# Mutating a nanobody against a Clostridium paraputrificum DUF5348 protein

The nanobody covers a small patch on the DUF5348 domain-containing protein from Clostridium paraputrificum: a histidine and an aspartate in a short loop, and the largely hydrophobic strand residues on either side. Every structure and effect on binding described here comes from computation, not from experiment.

Target sequence: MVGILAYNKTLNKYGILVHDLWSIKGLNHGAGIEVYLDGDWRKDHIQYDDQNGEWYLVHSKLRGHKLENIKVRY

Starting nanobody: EVQLVESGGGLVQTGGSLRLSCTASGSLSIFKSMGWYRQVPGTQYELVAGIKSDGDAAYEDSVKGRFTISRDNAKNTLYLQMNSLKPEDTGMYYCAGKQRGVKGDSWGQGTQVTVSS

Co-folded model of the target and the binder:
């Protein structure tokens, strides 16, 4: 299913929206997803950085609010 | 507030079919998106299928080709046609809708679907 990353303030986690509906309300630390960047689908993982208090993508190195609206599939 | 009520659940054998209905107390046009979720107790809710107001539909991979989401605006009803049912499809099925400019989604009470081997 293809959706977008969105911050779920209730859970303090990034989830996945499909047609504005939560497909995943909150991704856990270490969850694998595919992200659409620069015209390609790339395998990545989302993780939480305890020291800086933000979520990030391990391989693409995108962090915090820059995760909003990233096109993903899982 | 608009209320959603599901119906059409039941007990069915593997390979069988069910059609779920979700009737709204008002017009479906207030929802920019609607969908069907399912849950086995003790697990997370799973979005099975979603549909936008323009009819664009999305499906979870495990139900593609077997399930069809549709809406009948004249009857204010959202449907889920479920074919080729498997035991893994067993769960409580919920209708949900997202209104424009309203925080939170509207949810129904759910209808049980049980698929026996």
């Amino acid at each position: 299913m293809v959706g977008i990353l969105a911050y779920n303030k209730t859970l303090n986690k990034y989830g996945i929206l499909v047609h504005d509906l939560w497909s995943i309300k909150g991704l856990n630390h270490g969850a694998g997803i595919e992200v659409y960047l620069d015209g390609d689908w790339r395998k990545d993982h989302i993780q939480y950085d305890d020291q800086n208090g933000e979520w990030y993508l391990v391989h693409s190195k995108l962090r915090g609010h820059k995760l909003e609206n990233i096109k993903v599939r899982y | 507030e608009v209320q959603l009520v599901e119906s059409g659940g039941g007990l069915v054998q593997t390979g069988g079919s069910l059609r779920l209905s979700c009737t709204a107390s008002g017009s479906l046009s207030i929802f920019k998106s609607m969908g069907w979720y399912r849950q086995v107790p003790g697990t997370q809710y799973e979005l099975v299928a979603g549909i936008k107001s323009d009819g664009d539909a999305a499906y979870e991979d495990s139900v593609k080709g077997r399930f069809t989401i549709s809406r009948d605006n004249a009857k204010n009803t959202l449907y889920l046609q479920m074919n080729s049912l498997k035991p893994e499809d067993t769960g409580m099925y919920y209708c949900a809708g997202k209104q424009r400019g309203v925080k939170g989604d509207s949810w129904g009470q759910g209808t049980q679907v049980t698929v026996s081997s």

Numbering is sequential along each chain and follows no antibody scheme. In the starting model, the binder's Ser33 (CDR1), Lys52 and Ala58 (both CDR2) surround target His19, and Ser33 hydrogen bonds to its backbone. Binder Lys32 forms a salt bridge with target Asp20. From the framework, Tyr37 hydrogen bonds to the backbone of target Trp22, while Leu47 rests on target Val18, Leu21 and Ser23.

## S33R+D56L

S33R+D56L scores far below the starting design. Arginine replaces the serine bonded to target His19, and leucine removes a CDR2 charge near that histidine. The mutant has no reliable modelled pose, so crowding by arginine is only an inference.

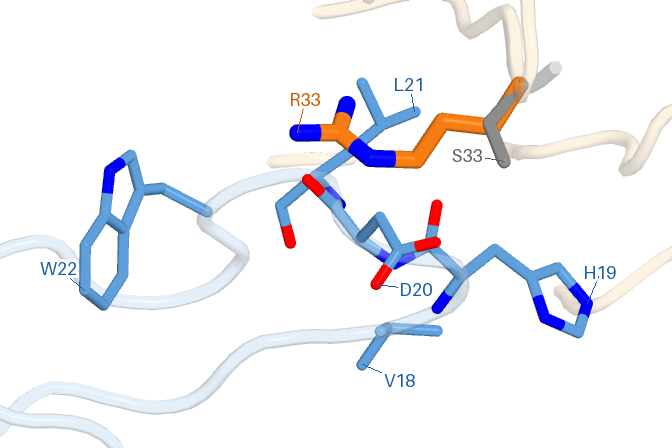
S33R overlaid on the earlier pose, with the old side chain gray, the new one orange and target Val18 to Trp22 blue. Here and below, any dashes link polar atoms that lie close in one sampled model; some don't hold up in repeat predictions, and the text doesn't count them.

## S33T+G35Y

S33T+G35Y also brings a large predicted loss. Threonine keeps a hydroxyl, but tyrosine puts a ring where CDR1 had only glycine beside target Leu21. It may not fit, though the complex is too uncertain to tell.

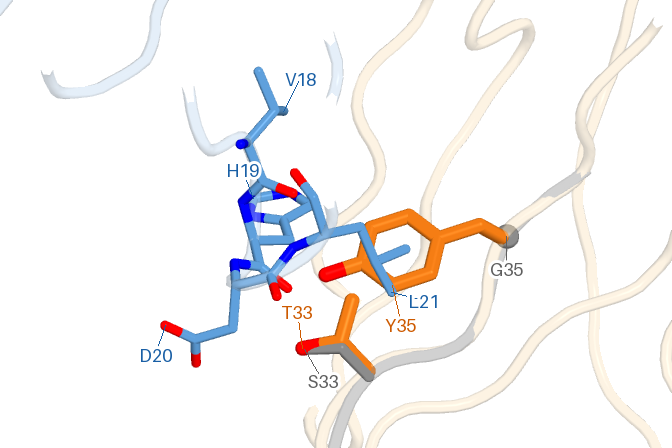
S33T+G35Y overlaid on the earlier pose, near target His19 and Leu21.

## S33F+G50H

S33F+G50H underperforms the start badly in silico. Two rings replace small residues flanking target His19, and the Ser33 hydroxyl disappears. No dependable pose emerges, perhaps because the histidine runs out of room.

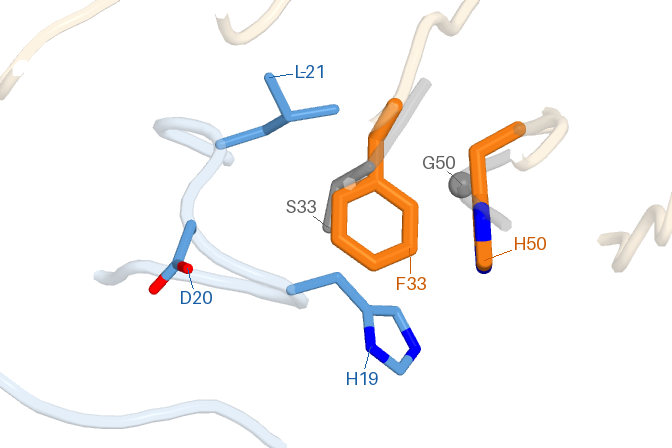
S33F+G50H beside target His19, Asp20 and Leu21.

## G50S+I51Q

G50S+I51Q gives a large predicted gain and becomes the best design so far. In CDR2, Gly50 only grazed target His19, whereas Ser50 sits against it and forms a hydrogen bond. Binder Asp56 gains a bond to His19 too, as Ala58 loses its packing there, and Leu47 trades target Val18 for Met1. Position 51 stays marginal, so serine is the likelier contributor, although the two change together.

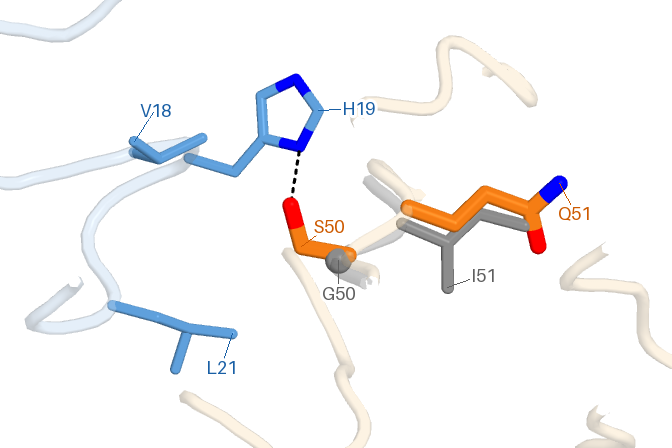
G50S+I51Q with target Val18, His19 and Leu21.

## K32S+S50G

K32S+S50G is far inferior by the score to the new best. Ser32 makes no steady contact, giving up the salt bridge to target Asp20, and the hydrogen bonds from binder Ser50 and Asp56 to His19 vanish. New contacts, including a bond from the binder's Ala58 backbone to His19, apparently cannot compensate.

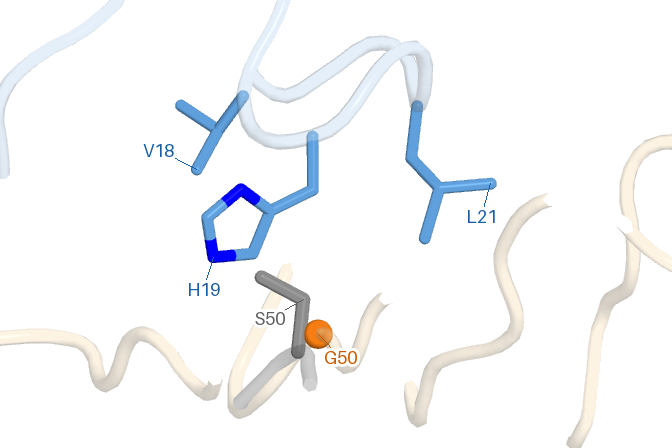
S50G with target Val18, His19 and Leu21.

## S33G+A57H+Y59D

S33G+A57H+Y59D is expected to be a weaker binder than the G50S+I51Q design. Gly33 loses the bond to the target's His19 backbone, although binder Tyr37 now meets target Leu21 and Lys98 meets Asp20. CDR2 positions 57 and 59 remain peripheral, and no single mutation can be blamed.

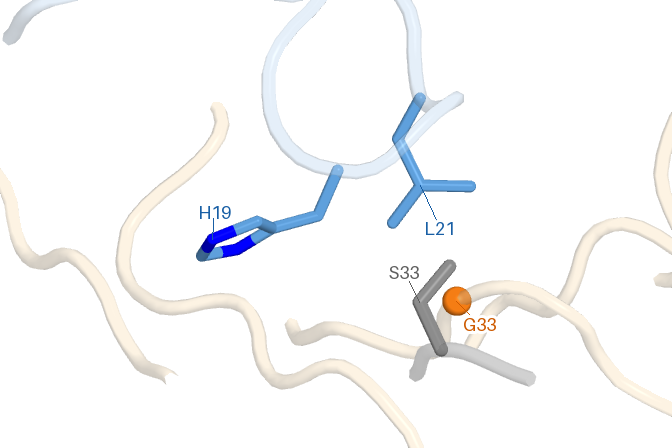
S33G beside target His19 and Leu21.

## G35S+S50G

G35S+S50G scores far below the best design so far. It removes the hydroxyl bonded to target His19 and adds a side chain near target Leu21. Either could hurt, and the mutant cannot be placed reliably.

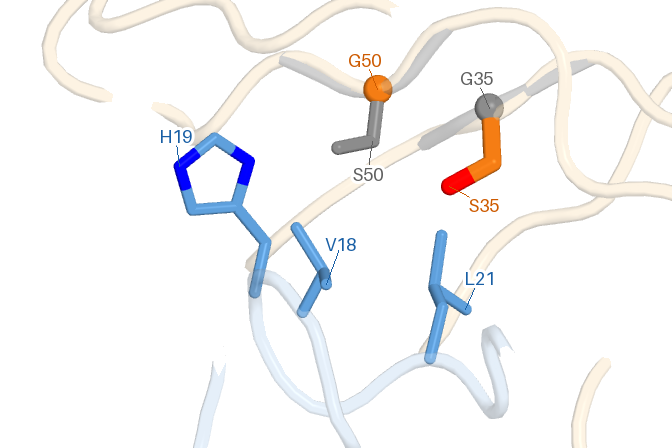
G35S+S50G overlaid on the earlier pose, near target His19 and Leu21.

## S50M+A57L

A large predicted loss follows S50M+A57L. Both mutations put hydrophobic bulk near target His19, and methionine lacks the hydroxyl that bonded to it. That suggests a poor match to a small polar site, though no trustworthy pose confirms it.

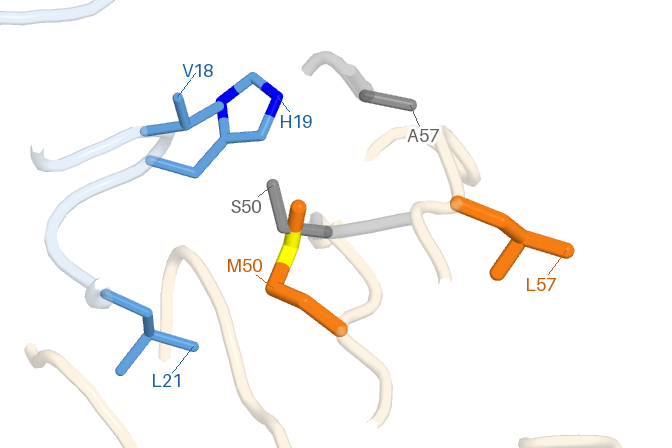
S50M+A57L with target Val18, His19 and Leu21.

## S50N+Y59D

S50N+Y59D underperforms heavily in silico. Asparagine can hydrogen bond, but may be too large to meet target His19 as serine does. Asp59 also adds charge near target Met1, and the uncertain pose leaves the cause open.

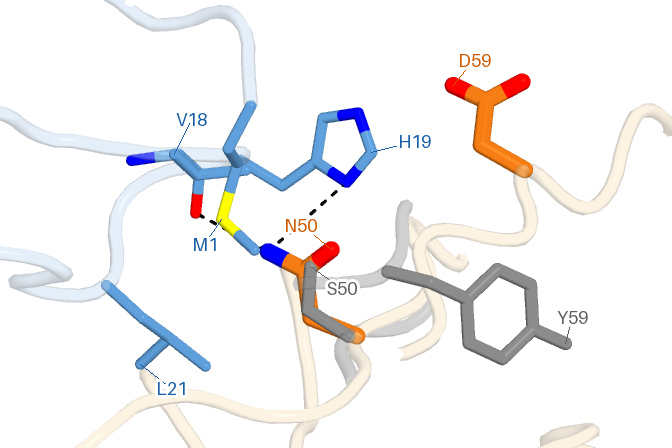
S50N+Y59D with target Met1, Val18, His19 and Leu21.

## K32T+S33G+M34I

K32T+S33G+M34I outperforms the G50S+I51Q design in silico, and all three CDR1 mutations are carried forward. Thr32 replaces the salt bridge to target Asp20 with a hydrogen bond, while CDR3 Lys98 settles against Asp20, perhaps keeping a positive charge nearby. Gly33 gives up its bond to target His19, and position 34 still only brushes Leu21. Since S33G and the Lys98 contact also appear in an earlier losing mutant, the accompanying mutations seem to matter.

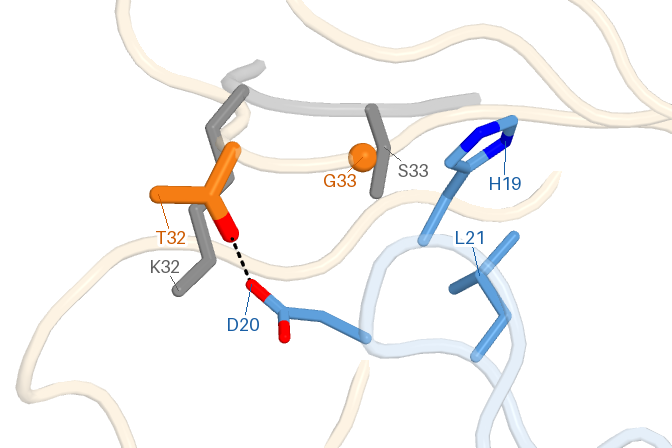
K32T+S33G with target His19, Asp20 and Leu21.

## S50F+Y59A

S50F+Y59A is expected to be a much weaker binder than this updated design. Phenylalanine removes the serine's bond to target His19 and probably crowds it, while alanine trims a residue that hardly reached target Met1. The binding arrangement is unresolved.

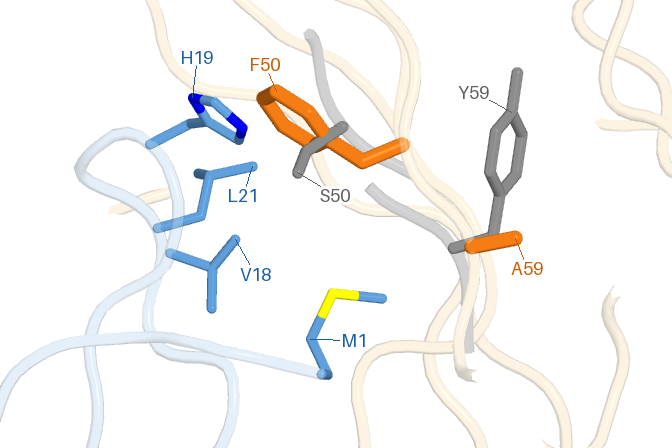
S50F+Y59A with target Met1, Val18, His19 and Leu21.

## I34L+G35H+D56E

By the score, I34L+G35H+D56E is far inferior. Binder positions 34 and 35 lay at the edge of target Leu21, and Asp56 bonded to His19. A ring at 35 or a longer acid at 56 could upset that fit, but there is no credible pose to check.

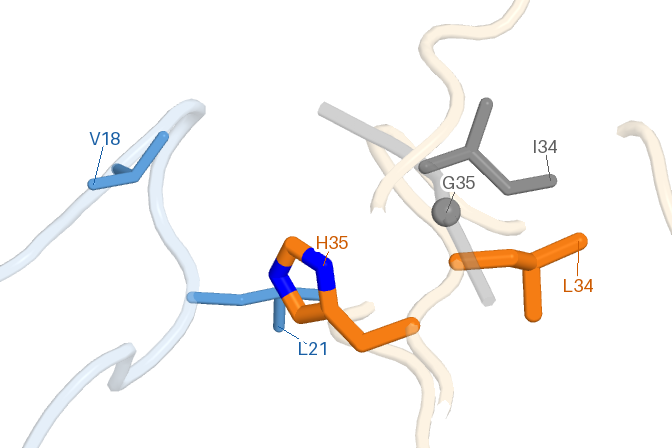
I34L+G35H beside target Val18 and Leu21.

## T32N+G33Q+K52R

T32N+G33Q+K52R produces a large predicted loss. It alters the hydrogen bond partner of target Asp20 and two neighbours of target His19. The complex is uncertain, but glutamine fits a pattern in which mutants with larger residues at binder position 33 fare poorly.

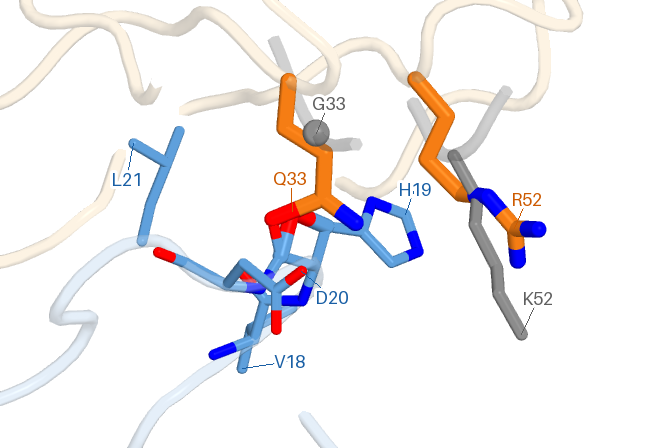
G33Q+K52R with target Val18 to Leu21.

## G35S+K52S+Y59D

G35S+K52S+Y59D scores far below the best design so far. Ser52 still touches target His19, and positions 35 and 59 remain marginal. Target Leu21 loses binder Leu47 and gains Lys98 and Asp105, while the binder's Gln51 backbone bonds to His19. Trading a hydrophobic partner for charged ones may be costly, but the contacts do not clearly explain so large a drop.

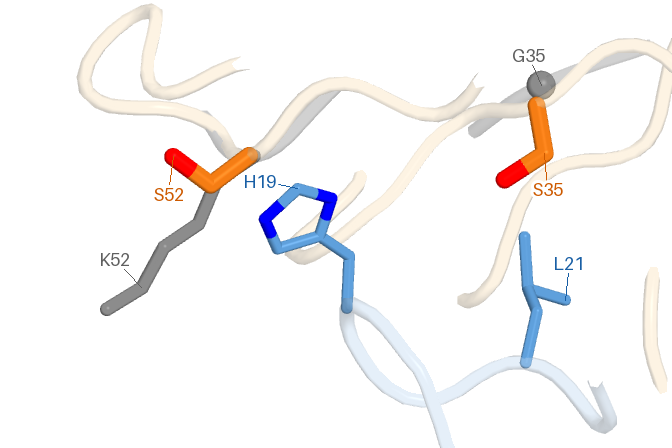
G35S+K52S beside target His19 and Leu21.

## K52R+D105N

K52R+D105N is superior by the score, and both mutations are kept. Arg52 lies against target His19 as lysine did, and CDR3 position 105 still only skims target Leu21, so the contacts leave the gain unexplained. Arginine's flat guanidinium group may suit the histidine ring, or removing a negative charge may help near an acidic loop.

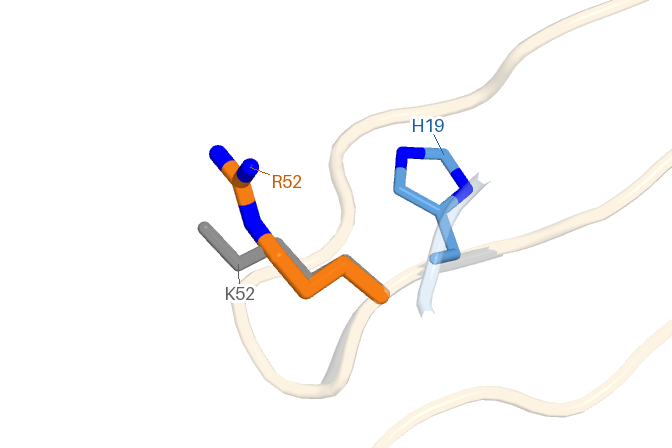
K52R beside target His19.

## G35S+A58E

G35S+A58E falls far below the new best in silico. Glutamate brings length and charge to a CDR2 position bordering target Val18 and His19, and serine again replaces the glycine near Leu21. No reliable pose separates their effects.

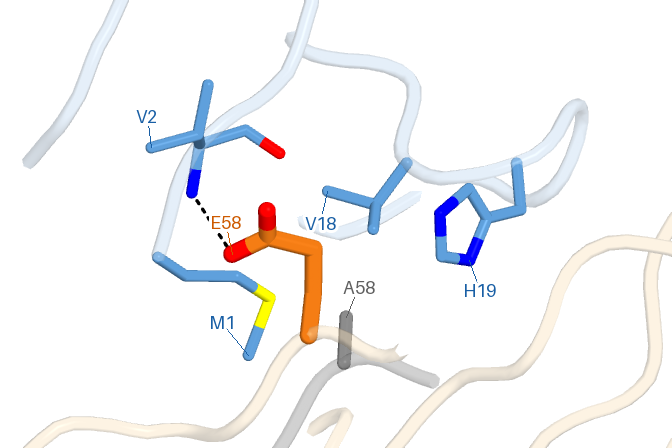
A58E with target Met1, Val2, Val18 and His19.

## G33Y+Q51S

For G33Y+Q51S, the predicted loss is large. Binder Gln51 had little contact to lose, so suspicion falls on the tyrosine near target His19 and Leu21, although its placement is uncertain.

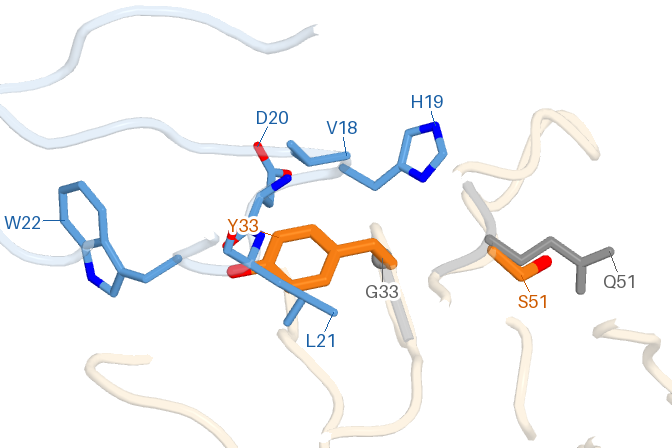
G33Y+Q51S overlaid on the earlier pose, with target Val18 to Trp22.

## G33H+Q51Y

G33H+Q51Y is likewise expected to bind much more weakly. Two residues that only grazed target His19 become aromatic, and no convincing complex results. Crowding is again plausible.

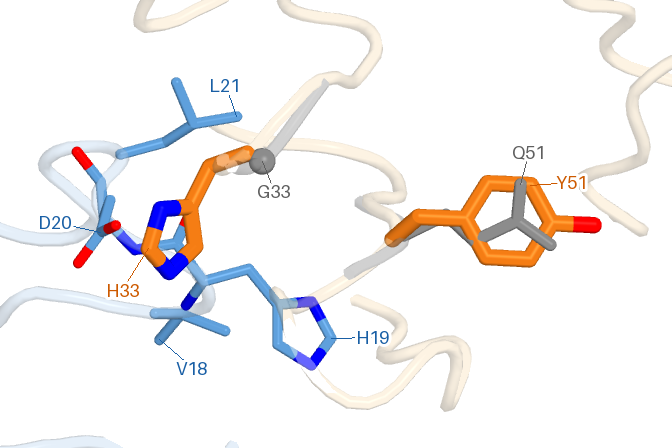
G33H+Q51Y overlaid on the earlier pose, with target Val18 to Leu21.

## The final design and what the target favors

The overall best carries K32T+S33G+M34I+G50S+I51Q+K52R+D105N. It scores far above the start, and its interface is predicted with confidence.

Final sequence: EVQLVESGGGLVQTGGSLRLSCTASGSLSIFTGIGWYRQVPGTQYELVASQRSDGDAAYEDSVKGRFTISRDNAKNTLYLQMNSLKPEDTGMYYCAGKQRGVKGNSWGQGTQVTVSS

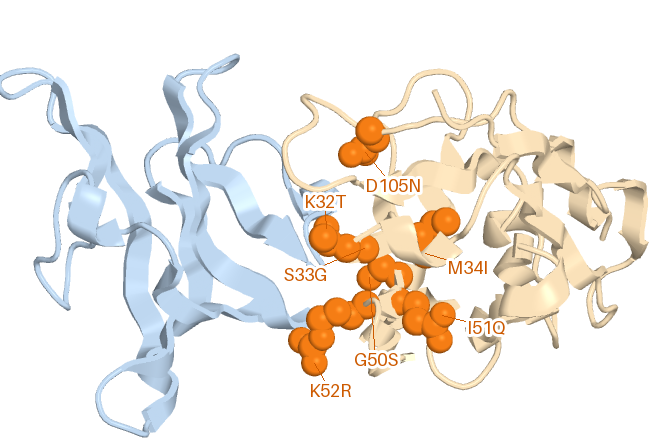
The final complex, with the target pale blue, the binder pale orange and side chains that differ from the start as orange spheres.

The predictions favor a close polar surround for target His19: a small hydroxyl from binder Ser50, a hydrogen bond from Asp56, and a long basic side chain, here Arg52, lying against it. Target Asp20 is served by a hydrogen bond from Thr32 and contact with Lys98. In the framework, Tyr37 bonds to the target's Trp22 backbone and hydrophobic Leu47 covers Leu21 and Ser23, though neither binder position is tested by mutation.

Above all, the predictions disfavor bulk near the target loop. Every mutant with something larger than serine at binder position 33, anything but glycine at 35, or a replacement for Ser50 scores far lower. Those mutations always come with others, so they are best read as a consistent pattern: keep these positions small, and keep the hydroxyl at 50.